The target was a bacterial protein containing a polymerase nucleotidyl transferase domain. The binding site ran along one helix, which mixed hydrophobic and polar side chains, and extended to a nearby strand and an acidic loop.

Target sequence: MALGLSEKEQLVLRKFRIAIEEALGRALVEVRLFGSKARGDAREDSDIDVLIIADGDWHMCDVVYSIVTDILLEEGVCISPKVINKRDYDHLHKIRTPFIKNVTREGIVI

The starting design was an 82-residue minibinder: MSPAERARLILATYLRRNGGRPDPLSHHIAKRYIRAGVAEGVLPDRWVRSTVSIAVRPDGRIRLRLRARPDGRVVREVEVRQ

However plausible they look, all structures and binding effects here were computed, not measured.

The binder's first helix reached target L72, L73 and C78 and the loop's D45 and D47, while its second lay along target Y65 to D70. Each candidate was made from the best design so far, called the reference, and every mutation was in the binder.

The first candidate, R17Y, replaced a first-helix arginine that formed a salt bridge with target D47 and a hydrogen bond to the backbone of D45. The mutation weakened predicted binding. No reliable bound structure emerged, but tyrosine lacks the positive charge that probably suited this acidic loop.

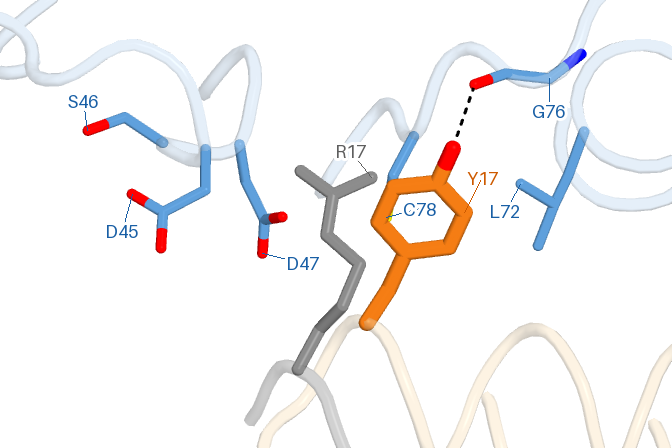
R17Y near target D45, D47 and C78, with the old side chain in gray, the new one in orange and target residues in blue. Here and below, any dashes link polar atoms that lie close in one sampled model; the text goes by what most predictions agree on, which may be fewer bonds.

Next came R6M with R17G, changing the first-helix arginine resting on target L73 and the one at the acidic loop. The pair hurt modelled binding. The binder's placement was uncertain, though glycine could not have kept the salt bridge and may also have loosened the helix.

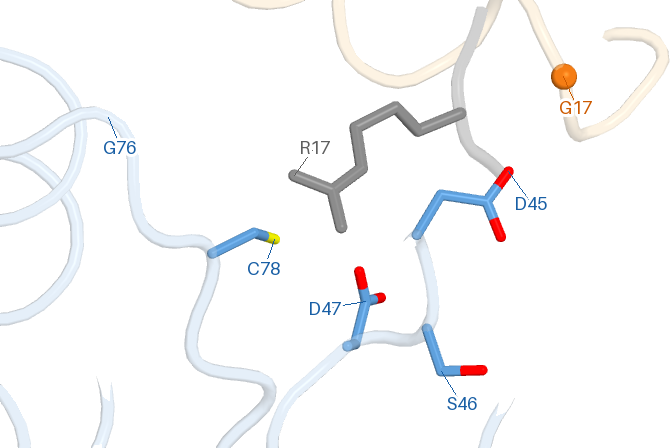
R17G beside target D45, S46 and D47.

I10Q and R17L altered a first-helix isoleucine lying against target L72 and L73, along with the same loop-binding arginine. These changes lowered the binder's predicted affinity and left no trustworthy pose. Losing the charge at position 17 was the common thread so far, although glutamine may also have fitted poorly against the leucines.

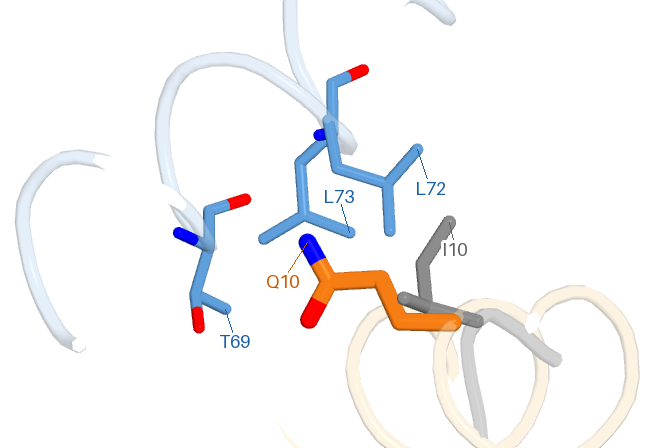
I10Q, overlaid on the reference pose, near target T69, L72 and L73.

I10T changed only the isoleucine touching target L72 and L73. Against the reference, it won by a wide margin in predicted binding and was carried forward. Threonine kept both leucine contacts, while the second helix adjusted: binder L25 gained target T69, binder I29 reached L72, and binder H28 moved its hydrogen bond from S66 to D62. The smaller, still branched side chain may have let both helices settle more snugly.

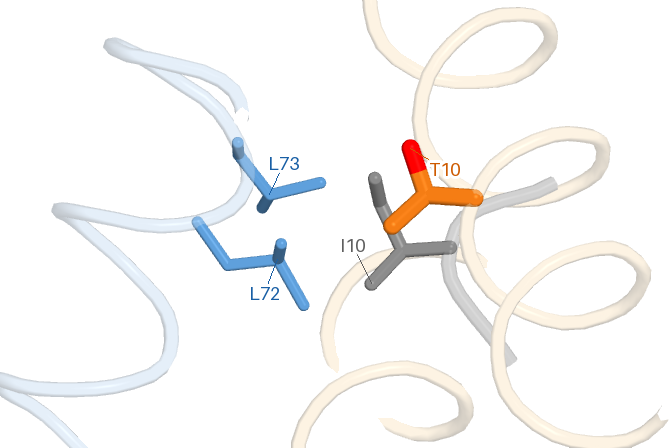
I10T against target L72 and L73.

R6Q and R32A were built into this new reference. Binder R6 now only grazed target L73, whereas R32, on the second helix, hydrogen-bonded to S66, lay across T69 and L73, and formed a salt bridge with D70. The candidate was predicted to be the weaker binder. Both new residues merely brushed L73, and binder H28 lost contact with S66. Removing R32's network was the likelier cause, though neither mutation was tested alone.

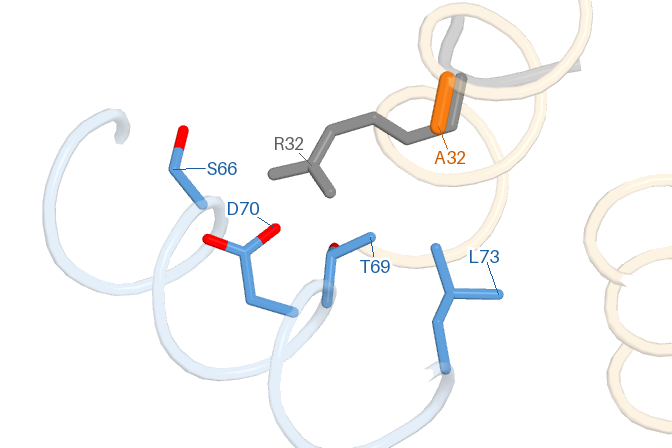
R32A facing target S66, T69, D70 and L73.

H28Y and R46D changed a second-helix histidine that touched target D62, Y65, S66 and T69, plus a loop arginine with no lasting target contact. Computed binding was about the same, so the reference stayed. Tyrosine kept the hydrogen bond to D62 and most of the packing, although it no longer touched S66 and binder R32 lost a hydrogen bond there. One polar aromatic ring apparently stood in for another.

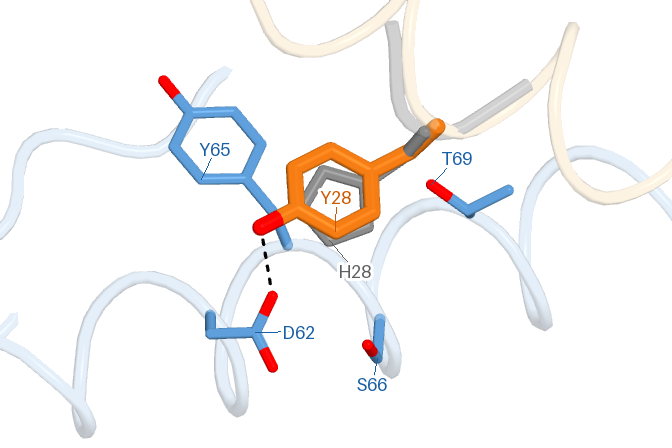
H28Y among target D62, Y65, S66 and T69.

P24V and I29Q replaced second-helix residues that sat against target Y65 and L72, respectively. Together they sharply weakened predicted binding, and the complex could not be modelled with confidence. A polar amide was plausibly a poor partner for L72, but valine's share of the loss could not be separated out.

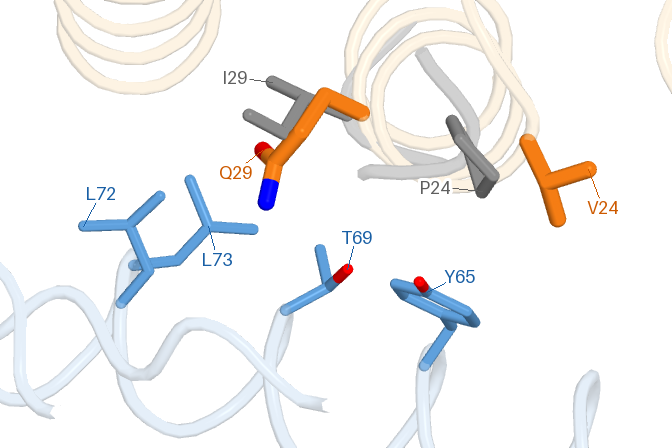
I29Q and P24V, overlaid on the reference pose, near target Y65 and L72.

Consider next T10S, R17E, P24R and R32G, at positions that met the target's leucine pair, acidic loop, Y65 and D70, respectively. The combination badly hurt modelled binding. The binder shifted, with S10 keeping only target L72, E17 bringing a negative charge close to D47, and G32 just skimming T69 and L73. Binder Y14 lost C78, and L25 lost V68 and T69. There were gains too, including binder R24 lying against target W58 and Y65 and pairing with D62, but charge repulsion and the missing R32 network probably outweighed them.

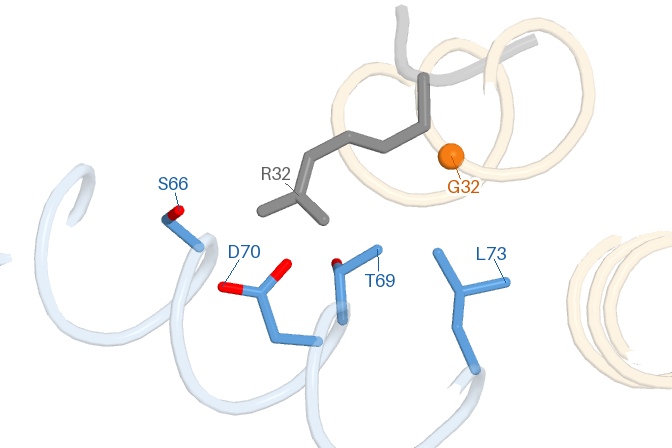
R32G opposite target S66, T69, D70 and L73.

R6H, Y14F, P24L and L25A spanned both helices. In the reference, R6 grazed target L73, Y14 covered C78, P24 met Y65, and L25 nestled among Y65, V68 and T69. These changes greatly reduced the binder's expected affinity, and no dependable pose remained. Alanine may have left a gap where leucine had been, though any of the four could have contributed.

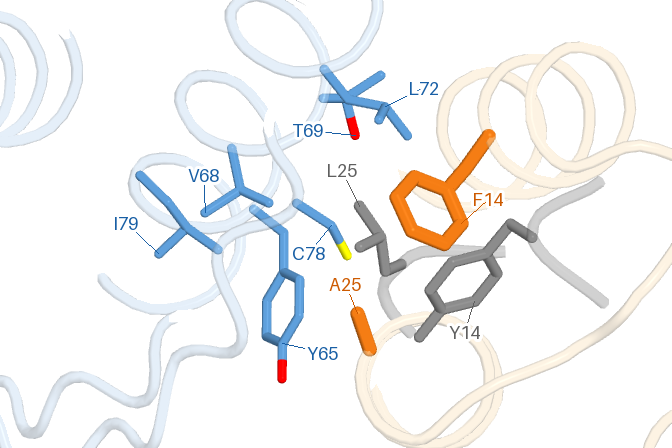
L25A and Y14F near target Y65, V68, T69 and C78.

R17K revisited the arginine at target D45 and D47, joined by V48D in a loop and R63V and V78R in strands, all three at positions without steady target contact. Against the reference, this candidate won on predicted binding, and all four mutations were kept. Lysine preserved the D47 salt bridge, though this model lacked the hydrogen bond to D45, and the other three still made no steady contact. That supported a role for positive charge at position 17, but the contacts did not explain the gain.

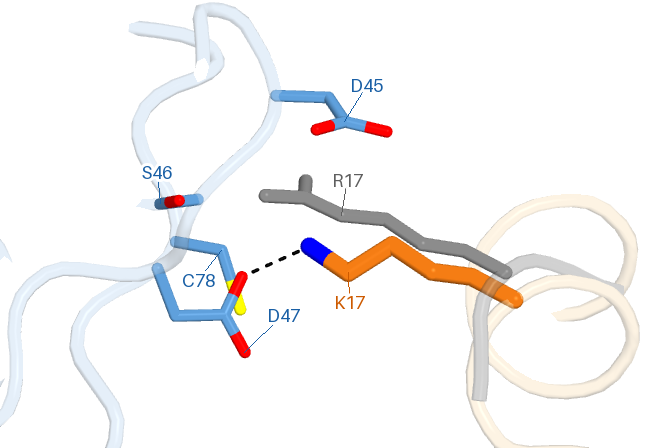
R17K beside target D45, S46 and D47.

P24T and G37L were then built into the second helix, replacing the proline on target Y65 and a glycine with no regular target partner. The result was predicted to be the stronger binder and became the reference. Threonine still touched Y65, leucine found no lasting contact, and binder H28 lost its packing against S66. Leucine favors helices more than glycine does, so a steadier helix was one possible reason, but neither mutation could be credited alone.

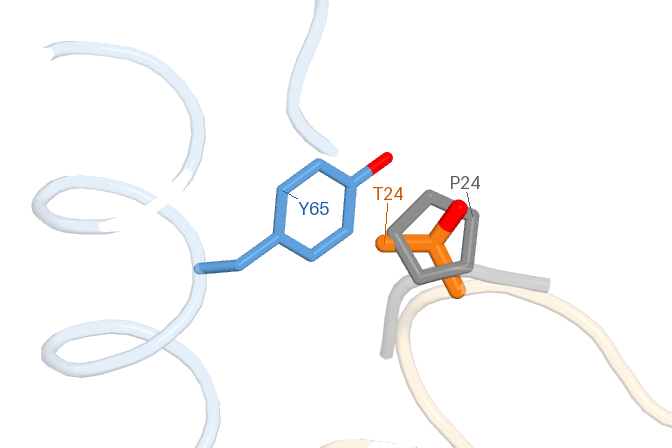
P24T against target Y65.

H28Y was next tried alone, replacing a histidine that hydrogen-bonded to target D62 and leaned on Y65 and T69. Computed binding was essentially unaltered, and the reference kept histidine. Tyrosine retained those contacts and added packing against D62, while binder R32 again lost a hydrogen bond to S66. These small changes may have cancelled out.

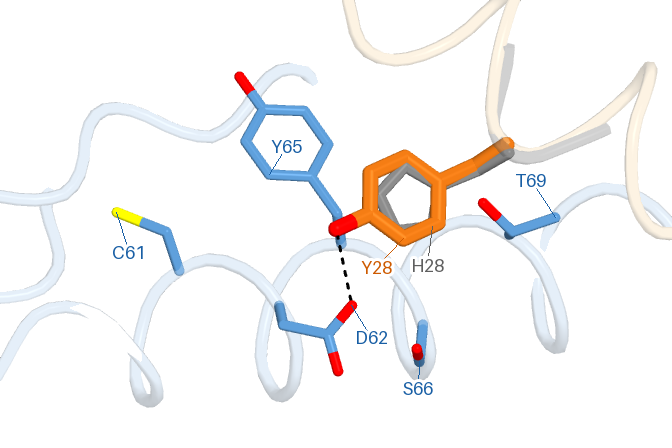
H28Y alongside target D62, Y65, S66 and T69.

K17A, T24Q, H28W and I29S changed the lysine, which in this reference engaged both target D47 and the D45 backbone, and the residues meeting Y65, D62 and L72. The set greatly weakened predicted binding. With no convincing pose, the reasons were tentative: alanine removed a charge, serine gave up hydrophobic surface, and tryptophan may have been too bulky.

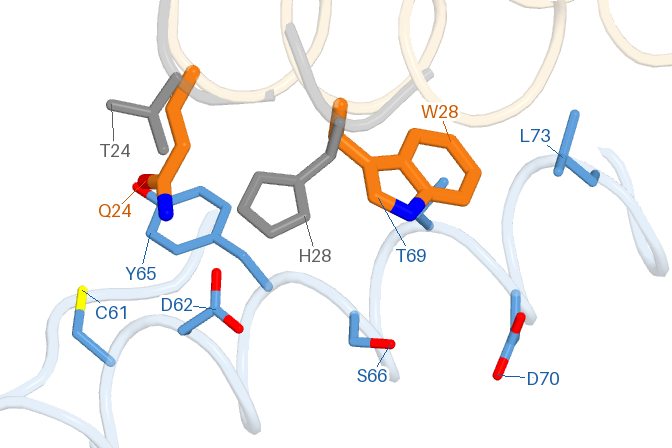
H28W and T24Q, overlaid on the reference pose, near target D62, Y65 and T69.

Then came A7E, L25I, I29A and R32E. Binder A7, on the first helix, lightly touched target L73, L25 and I29 covered the patch from Y65 to L72, and R32 paired with D70. This combination severely hurt modelled binding and left the binder's position unresolved. Glutamate at position 32 probably repelled D70, while reshaping one hydrophobic side chain and trimming another may have spoiled the fit.

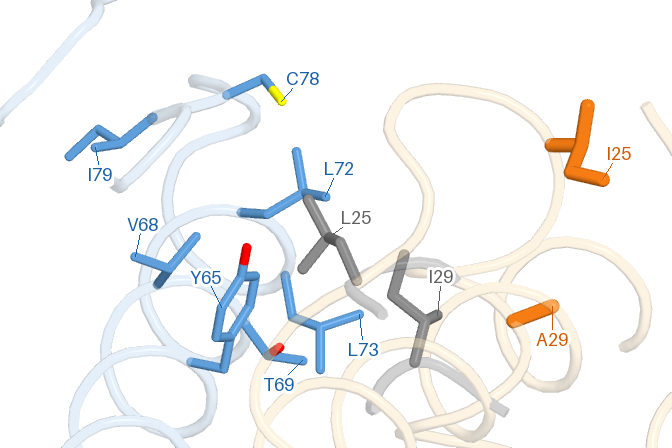
L25I and I29A, overlaid on the reference pose, near target Y65, V68, T69 and L72.

T24N, L25Q, I29A and R32E all fell on the second helix, at residues touching target Y65, V68, L72 and D70, respectively. The changes cut the binder's predicted affinity steeply, again without a reliable structure. Sharing I29A and R32E with the previous candidate cast suspicion on that pair, though a polar glutamine facing V68 could have added to the cost.

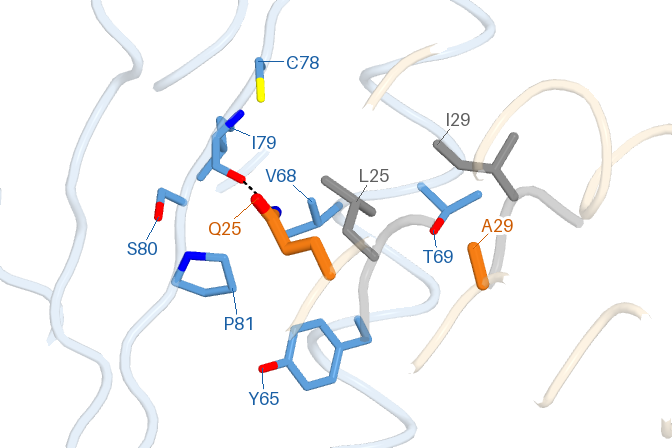
L25Q and I29A with target Y65, V68, T69 and I79.

L25P and H28F replaced the leucine on target Y65, V68 and T69 and the histidine bonded to D62. Computed binding was far weaker. Proline touched only Y65, phenylalanine lay against D62, Y65, S66 and T69 without the hydrogen bond, and binder R32 slipped off T69. Lost hydrophobic packing, strain from proline in a helix and the missing polar group were all plausible contributors.

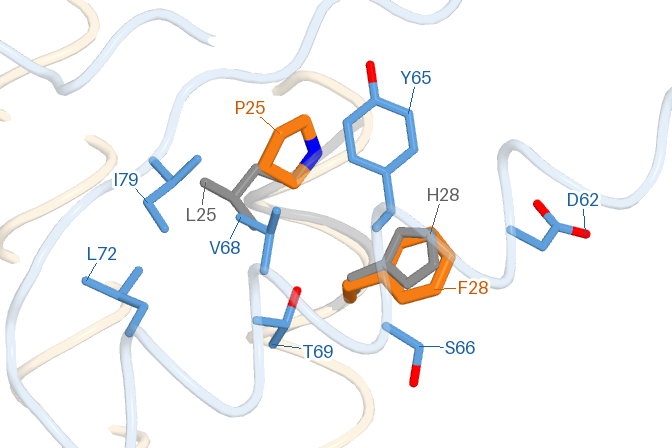
H28F and L25P among target D62, Y65, V68 and T69.

The best design overall carried I10T, R17K, P24T, G37L, V48D, R63V and V78R. It had a confidently modelled interface and ranked far above the start in predicted binding.

Final sequence: MSPAERARLTLATYLRKNGGRPDTLSHHIAKRYIRALVAEGVLPDRWDRSTVSIAVRPDGRIVLRLRARPDGRVVREREVRQ

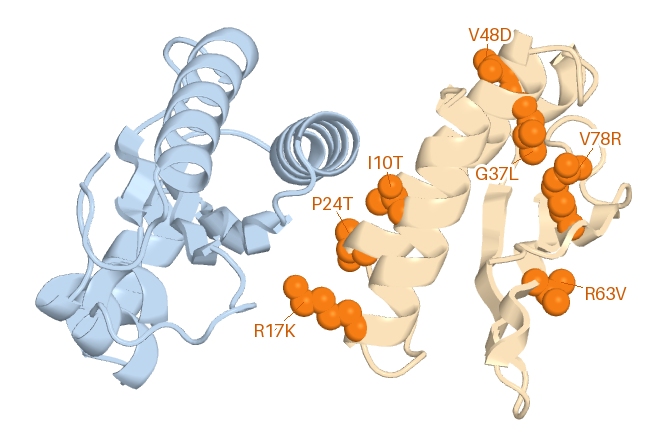
The final complex, with the target in pale blue, the binder in pale orange and side chains that differ from the start as orange spheres.

Against this target, the predictions favored a largely hydrophobic center flanked by positive charges. On the binder's first helix, that meant a compact threonine at position 10 against target L72 and L73, tyrosine at 14 over C78, and lysine or arginine at 17 beside D47. On the second, the favored design had threonine at 24 on target Y65, leucine at 25 and isoleucine at 29 covering V68 and L72, histidine or tyrosine at 28 to hydrogen-bond with D62, and arginine at 32 to engage S66 and D70.

The predictions disfavored removing or reversing the charge at binder positions 17 and 32, shrinking 25 and 29 or making them polar, and placing proline at 25. Most of those warnings came from candidates with several mutations, so they applied more firmly to the combinations than to any single residue.